Substitutions in a minibinder against a bacterial DUF1330 domain-containing protein

The target was a DUF1330 domain-containing protein from bacteria.

Target sequence: MTMYLIANIEVTDDAWVPGYAEHVHEIVHKHGGKYLSRSGNITTVEGEPSTASIIALLAFPSMEAIEAFASDPAYAEFGTARQAGSVSTFHVIDDSDAAGTIPYLPKGE

Starting binder sequence: GVDYREIYEAFLRKAKEEGEYRAKLKSKKGSIVITAVRKDGVVKIYASPISELFRLIPVDEKIMKELAKKYPEAFEVYLKKLKAEQ

Folding the sequences together gives this model.
Amino acid sequence: MTMYLIANIEVTDDAWVPGYAEHVHEIVHKHGGKYLSRSGNITTVEGEPSTASIIALLAFPSMEAIEAFASDPAYAEFGTARQAGSVSTFHVIDDSDAAGTIPYLPKGE
Amino acid sequence: GVDYREIYEAFLRKAKEEGEYRAKLKSKKGSIVITAVRKDGVVKIYASPISELFRLIPVDEKIMKELAKKYPEAFEVYLKKLKAEQ
């Protein structure tokens, strides 16, 4: 099972970004996760334009791994700086298909 | 009571001694992760509700008291665990 962490980050003060960009991926990796993308190249192809400066997509082996990353004391300094300098939303989904019709995905509940 | 104060002081002490400490305070009605880290000789404490895992709330003794009011079952369970370790 793969858990996906989806971060929509609207940067309001960019002072935190260099430190976060340089260090946080190492903490993600420590907990078995990896970045699939961390992009500012956001193209809206339907609906309202995104307000995000960056959208990040990460994969983790479990919800427990995501929790361990978020609560890692090494992350706290970077996480609080991001929070103060951004409007961020984070969502977690699993790798299932809610409709249960895609043969290569687990059925959702 | 003073149950939140014993927990607050435990996080300060554990992080002072070990450099860092974290615990998940769990209950059926809600859970919260509390993380303490020592940096430059100072212990800083943060809390994140499980429903807002990436929201980091700085915690002093007053905020710990407010969290104990919001998560009373989780704090009570954790305090029993903490006392059993002593």
């Amino acid at each position: 099972m793969t858990m996906y962490l989806i971060a929509n980050i609207e940067v309001t003060d960019d002072a935190w970004v260099p430190g976060y960009a340089e260090h946080v991926h190492e903490i993600v990796h420590k907990h078995g996760g990896k970045y699939l993308s961390r992009s500012g190249n956001i193209t809206t192809v339907e609906g309202e334009p995104s307000t995000a400066s960056i959208i990040a997509l990460l994969a983790f082996p479990s919800m427990e791994a995501i929790e361990a990353f978020a609560s890692d004391p090494a992350y706290a300094e970077f996480g609080t700086a991001r929070q103060a300098g951004s409007v961020s939303t984070f969502h977690v989904i699993d790798d299932s298909d809610a409709a249960g019709t895609i043969p290569y995905l687990p059925k959702g509940e | 009571g003073v149950d939140y104060r014993e927990i607050y002081e435990a996080f300060l002490r554990k992080a002072k001694e070990e450099g860092e400490y974290r615990a998940k305070l769990k209950s059926k009605k809600g859970s919260i992760v509390i993380t303490a880290v020592r940096k430059d000789g100072v212990v800083k404490i943060y809390a994140s509700p499980i429903s807002e895992l990436f929201r980091l709330i700085p915690v002093d003794e007053k905020i710990m008291k407010e969290l104990a009011k919001k998560y009373p079952e989780a704090f009570e369970v954790y305090l029993k665990k903490l006392k059993a370790e002593q």

All structures and binding outcomes described here are computational predictions, and none has been measured.

The first mutant, Leu56→Phe, was expected to be a stronger binder than the starting design. Leucine in this binder loop had rested against Tyr75, Ala76, Gly79 and Thr80 on a target helix. Phenylalanine kept all but Ala76, along with a hydrogen bond from its backbone to the target's Gln83, while binder Leu53 lost touch with target Ile66 and Ala70. The contacts do not explain the gain, although a flat ring may cover the surface left open by a glycine especially well. This mutant became the parent, the design on which further substitutions were made.

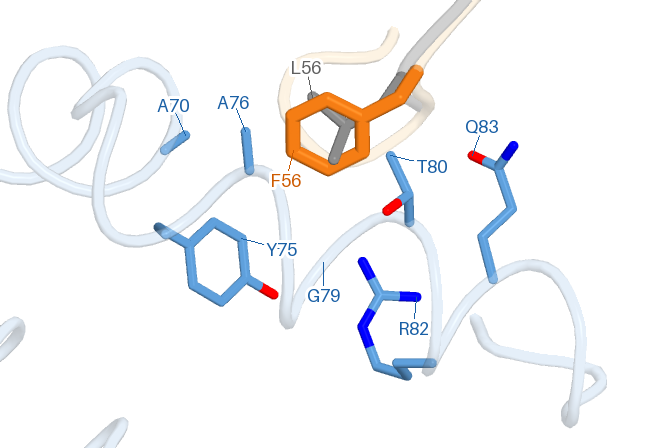
Leu56→Phe near target Tyr75, Gly79, Thr80 and Gln83, with the old side chain in gray, the new one in orange and target residues in blue. These views use one predicted model apiece and draw its polar contacts as dashes; some don't hold up in repeat predictions, and the text doesn't count them.

With Thr35→Val, predicted binding was weaker than the parent's. On the binder's second strand, threonine had packed against target Pro73, whereas the similarly sized but nonpolar valine met Ser71 instead. Losing the proline contact may have mattered in this background. Thr35 stayed.

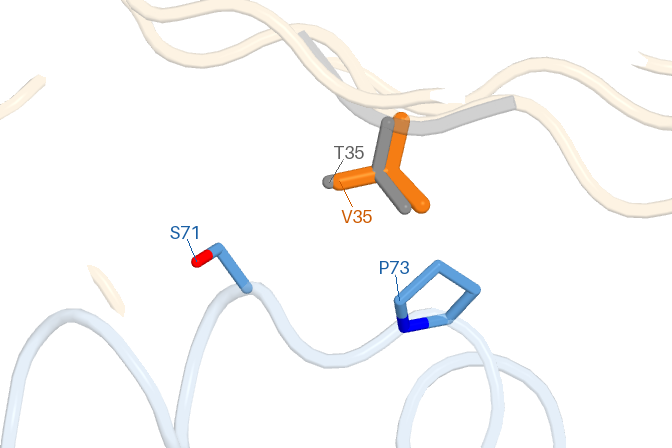
Thr35→Val with target Ser71 and Pro73.

Leu53→Phe was expected to be a much weaker binder. The parent's loop leucine lay against target Glu67, but the mutant could not be placed on the target with confidence. A larger, more rigid side chain may have disturbed how the loop sat, and leucine was retained.

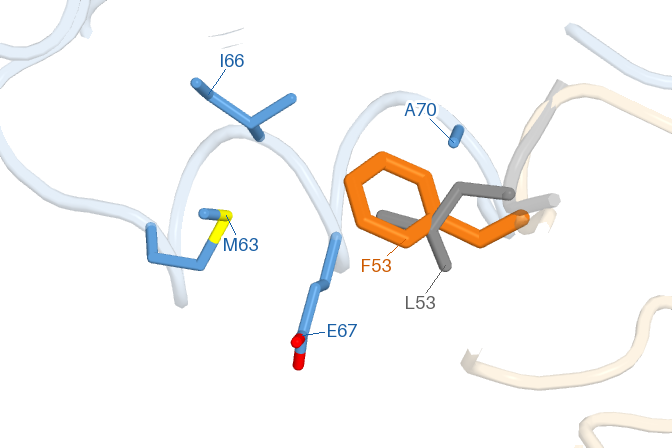
Leu53→Phe with target Met63, Ile66, Glu67 and Ala70.

Predicted binding was far weaker for Glu20→Asn/Lys24→Arg/Lys39→Ala/Phe56→Met. In the parent, Glu20 touched target Pro73, the two lysines formed salt bridges with target Glu67 and Glu77, and Phe56 covered the helix around Gly79. The mutant gave up one of those positive charges and the aromatic ring, but it yielded no reliable complex, and the loss cannot be assigned to any one substitution. None was kept.

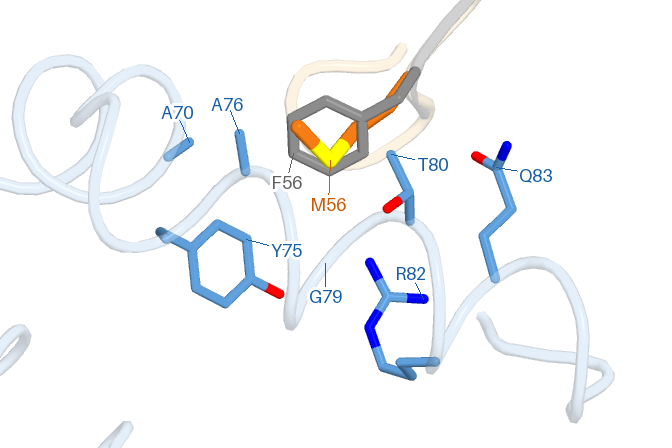
Phe56→Met with target Tyr75, Gly79, Thr80 and nearby residues.

Lys24→Arg on its own also made predicted binding much weaker. Both side chains, projecting from the binder's first strand, formed a salt bridge with target Glu67, so the contacts leave the drop unexplained. Arginine's broader end may suit this spot less well despite having the same charge. Lysine remained.

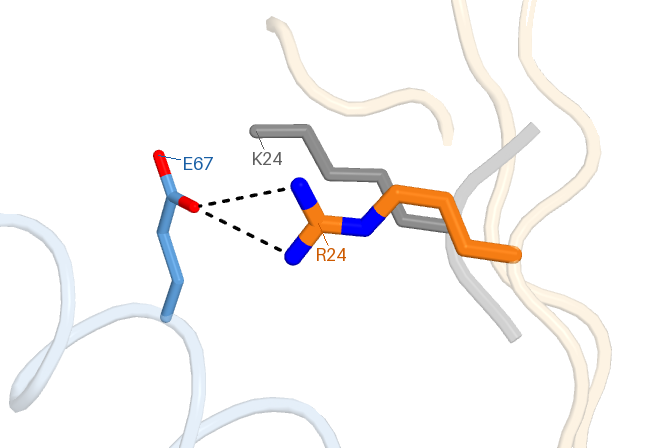
Lys24→Arg with target Glu67.

The mutant Thr35→Trp/Val37→Trp/Leu53→Phe/Phe56→Tyr was expected to bind far more weakly. Trp35 traded target Pro73 for Ser71, Trp37 reached beyond Pro73 to Ala76 and Glu77, and Phe53 spread from Glu67 onto Met63, Ile66 and Ala70. Tyr56 left Thr80 and hydrogen-bonded to the backbone of Ala70. Meanwhile, binder Glu20 and Arg22 lost packing, and the backbone of binder Phe54 lost its hydrogen bond to target Arg82. The added bulk, taken together, seems to have made new contacts by displacing established ones, and the mutant was discarded.

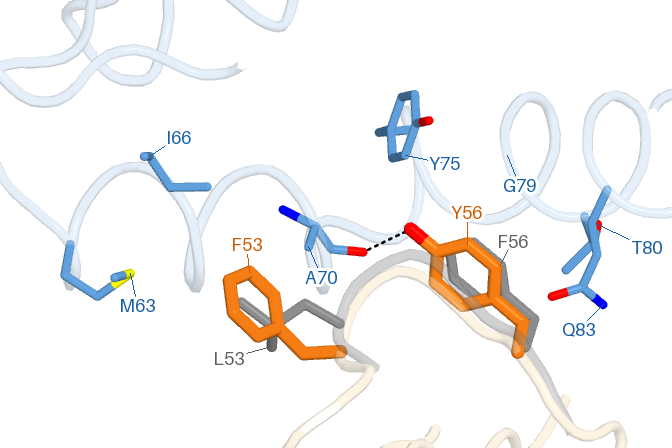
Phe56→Tyr and Leu53→Phe with target Met63, Ile66, Ala70, Tyr75 and nearby residues.

For Glu20→Trp, predicted binding was much weaker. Glutamate on the first strand had packed against target Pro73. Aromatic rings often stack well on proline, but this mutant produced no trustworthy binding arrangement, perhaps because the site lacked room for so large a ring. Glu20 was left in place.

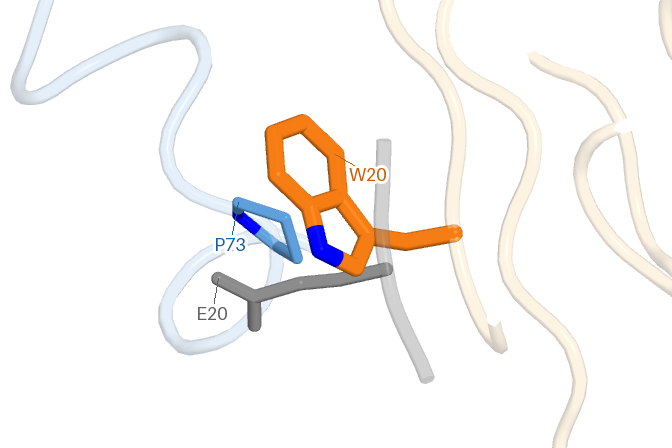
Glu20→Trp with target Pro73.

Phe54→Tyr was expected to be a far weaker binder. The parent's ring extended from the loop into a hydrophobic pocket formed by target Leu5, Ile66, Phe69, Ala70, Tyr75 and Phe90. No dependable complex emerged with tyrosine, which differs only by a hydroxyl. Burying a polar group without a partner is costly and could account for the result. Phenylalanine stayed.

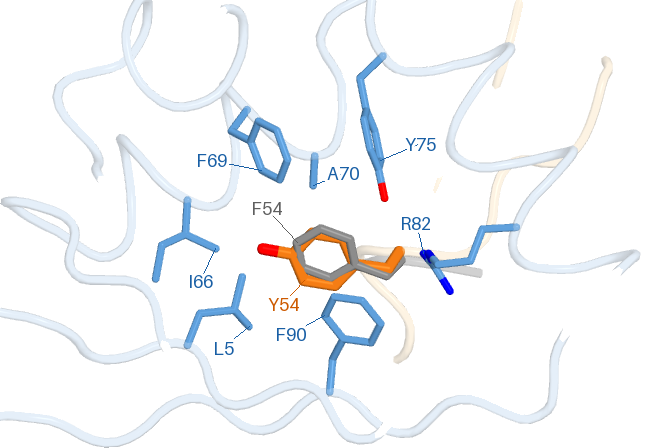
Phe54→Tyr with target Leu5, Ile66, Phe69, Tyr75, Phe90 and nearby residues.

Val33→Ile gave stronger predicted binding. Valine on the second strand had only grazed target Ser71, while isoleucine, one carbon larger, packed against it. Binder Leu53 also regained target Ile66 and Ala70, and binder Phe56 picked up Ala76. Filling a small gap while keeping a branched side chain suited to a strand probably helped the whole face settle. This mutant became the parent.

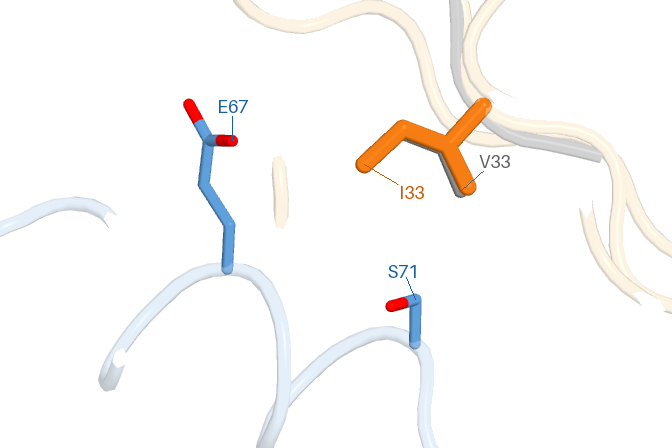
Val33→Ile with target Glu67 and Ser71.

Predicted binding was about the same with Ser48→Gln. Serine on the third strand had made no lasting target contact, and the longer glutamine hydrogen-bonded to the backbone of target Ala70. Binder Ile50 gained packing on Glu67, but binder Arg22 and Thr35 lost hydrogen bonds to the target backbone at Ala68 and Ser71, respectively, and Thr35 came off Pro73. Gains and losses apparently cancelled, and the parent was unchanged.

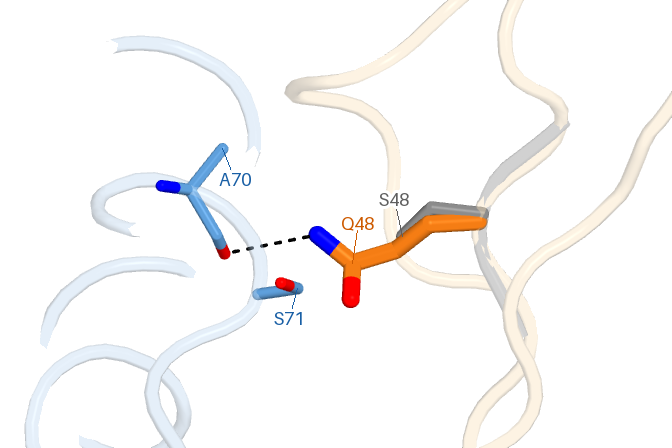
Ser48→Gln with target Ala70 and Ser71.

Arg55→Gln was expected to bind about as well as the parent. The loop arginine had scarcely reached target Gln83. Glutamine packed against it, while neighboring binder Phe56 lost target Ala76. Position 55 appeared to contribute little either way, and arginine was retained.

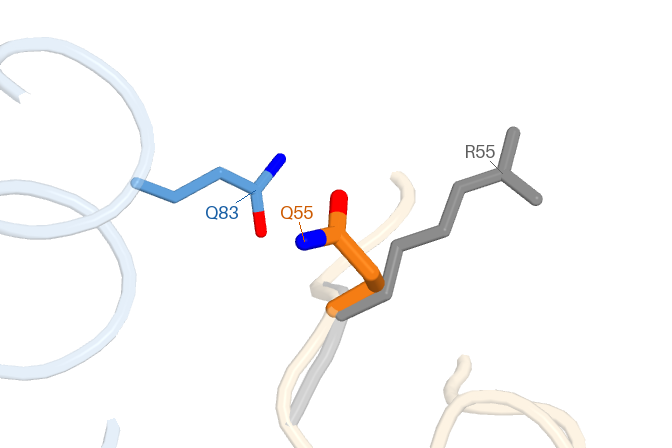
Arg55→Gln with target Gln83.

The combination Thr35→Val/Ser48→Gln/Ile50→Glu/Val77→Asn was expected to be a stronger binder. Val35 gave up threonine's hydrogen bond to the backbone of target Ser71 but packed on both Ser71 and Pro73, and Gln48 again bonded to the backbone of Ala70. In the loop, Ile50 had only brushed target Glu67, and Glu50 now put a like charge near it, which is normally unfavorable. Position 77, in a binder helix, had no steady target contact before or after. Binder Lys24 and Ile33 both gained packing on Glu67.

Neither Val35 nor Gln48 had helped alone in earlier parents. They may complement each other, since Gln48 had cost threonine its hydrogen bond and valine needs none, but no single substitution can take the credit. All four were carried into the new parent.

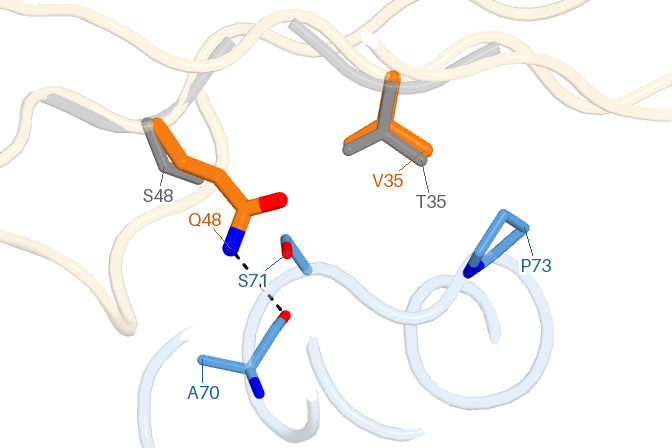
Thr35→Val and Ser48→Gln with target Ala70, Ser71 and Pro73.

Glu20→Asp/Val35→Leu/Phe54→His/Phe56→Leu made predicted binding far weaker. Asp20 still touched target Pro73, Leu35 kept Pro73 but lost Ser71, and Leu56 met the same residues as phenylalanine had. His54 hydrogen-bonded to target Arg82 but no longer reached Leu5 or Ile66, and binder Leu53 also lost Ile66. A smaller, polar ring in the hydrophobic pocket is a plausible cause, consistent with the tyrosine result, though it was not tested alone. The mutant was set aside.

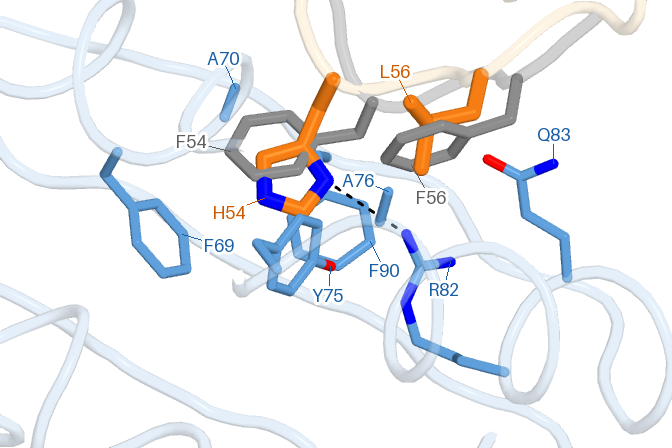
Phe54→His and Phe56→Leu with target Phe69, Tyr75, Arg82, Phe90 and nearby residues.

With Arg22→Gln, predicted binding was essentially unchanged. Arginine on the first strand had hydrogen-bonded to the target backbone at Ala68 and Ser71 and touched Pro73. Glutamine lost these contacts but preserved the packing and hydrogen bond with the Ser71 side chain, which may be the part that mattered. The parent kept Arg22.

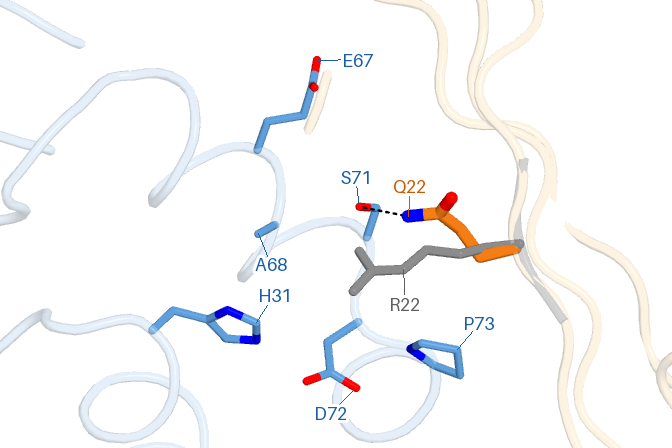
Arg22→Gln with target Ala68, Ser71, Pro73 and nearby residues.

Ile34→Leu/Val42→Lys/Glu52→Asn/Phe56→Trp was expected to be a much weaker binder. The first three positions had no sustained target contact in either form. Trp56 lost target Gly79 and reached Ser71, while binder Tyr46 lost Ala76 and binder Arg22 lost Pro73. The larger ring may have sat poorly on the helix, although the other substitutions could have affected the binder's own fold. None was adopted.

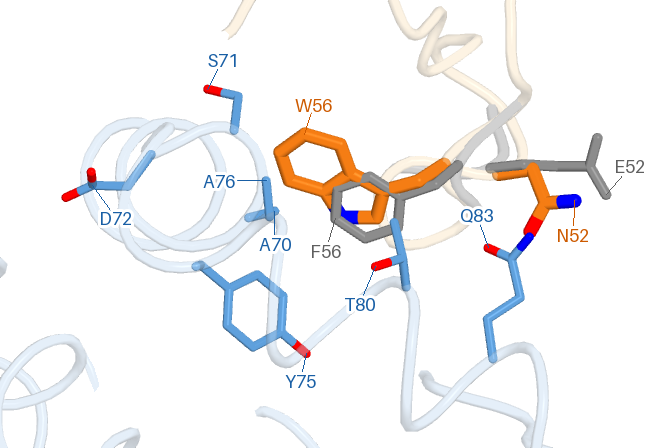
Phe56→Trp and Glu52→Asn with target Ser71, Tyr75, Ala76, Thr80 and nearby residues.

Predicted binding was likewise far weaker for Gln48→Ala/Glu52→Asn/Phe56→Trp/Ala68→Ser, which gave no reliable complex. Alanine could not supply Gln48's hydrogen bond to target Ala70, and tryptophan again replaced the ring over Gly79. Binder positions 52 and 68 had not been in steady contact with the target. Trp56 is a reasonable suspect, but Asn52 accompanied it both times. The parent stood.

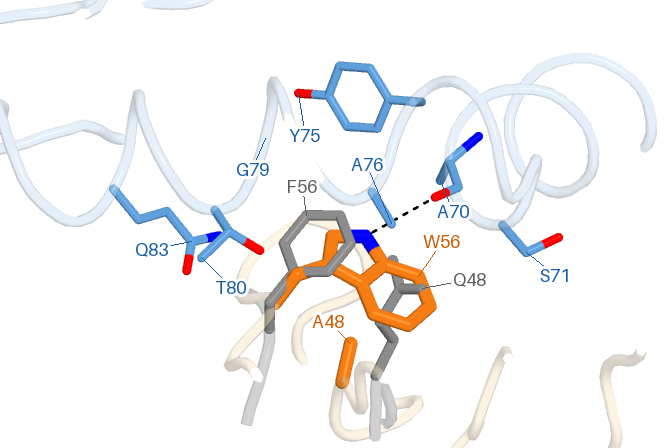
Phe56→Trp and Gln48→Ala with target Ala70, Tyr75, Gly79 and nearby residues.

Val35→Met was expected to bind much more weakly. Methionine touched target Ser71 and Pro73 as valine had, but binder Arg22 lost Pro73 and its bond to the Ala68 backbone, and binder Lys24 lost packing on Glu67. Because Arg22→Gln had shed those arginine contacts harmlessly, they are unlikely to explain the drop. More probably, a long, unbranched side chain fitted poorly between the strand and the target. Valine stayed.

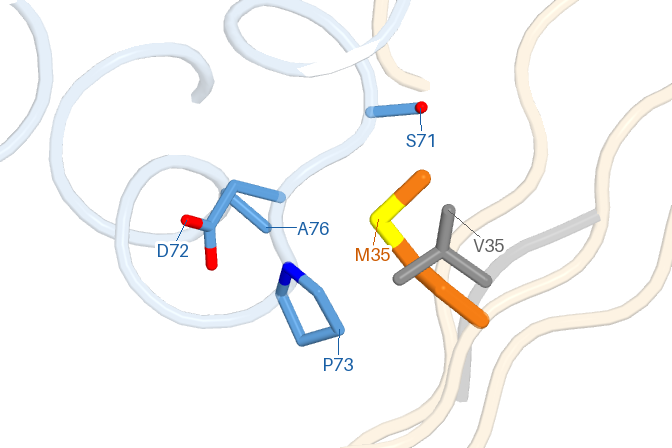
Val35→Met with target Ser71, Asp72, Pro73 and Ala76.

Lys39→Gln left predicted binding about level with the parent's. The salt bridge from the second strand to target Glu77 gave way to a marginal contact, and binder Tyr46 lost target Ala76. That charge pair appeared dispensable, as solvent-exposed ones often are. The substitution was not carried forward.

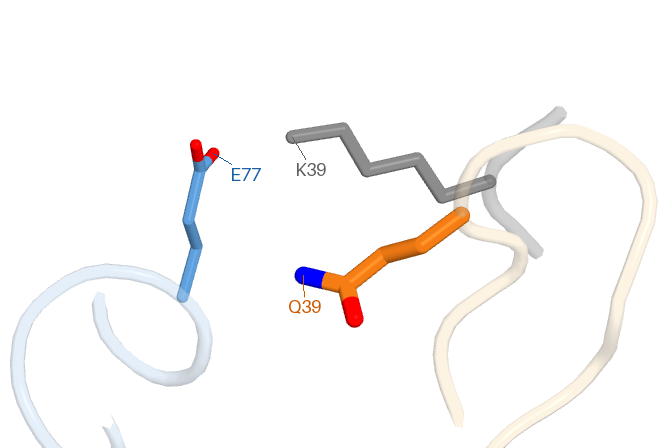
Lys39→Gln with target Glu77.

The best design was therefore the standing parent, Val33→Ile/Thr35→Val/Ser48→Gln/Ile50→Glu/Leu56→Phe/Val77→Asn. Its interface was modelled with confidence, and it was expected to be a much stronger binder than the starting design.

Final binder sequence: GVDYREIYEAFLRKAKEEGEYRAKLKSKKGSIIIVAVRKDGVVKIYAQPESELFRFIPVDEKIMKELAKKYPEAFENYLKKLKAEQ

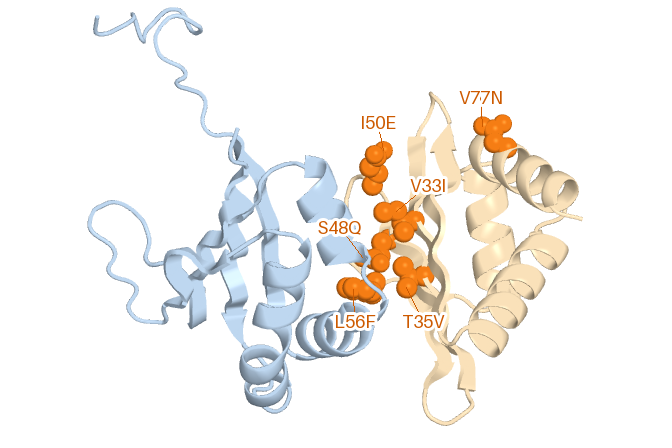
The final complex, with the target in pale blue, the binder in pale orange and side chains that differ from the start as orange spheres.

Against this target, the predictions favored a binder loop carrying three hydrophobic side chains: Phe54 in the pocket lined by target Leu5, Phe69, Tyr75 and Phe90, Phe56 over the helix at Gly79, and Leu53 against Ile66, Glu67 and Ala70. On the binder's strands, they favored compact, branched residues facing target Ser71 and Pro73, namely Ile33 and, together with Gln48, Glu50 and Asn77, Val35. Lysine was preferred to arginine at binder position 24, opposite target Glu67, whereas positions 22, 39 and 55 each tolerated glutamine. The predictions argued against polar rings at 54, extra bulk at 20, 35 and 53, and, less certainly, anything larger than phenylalanine at 56.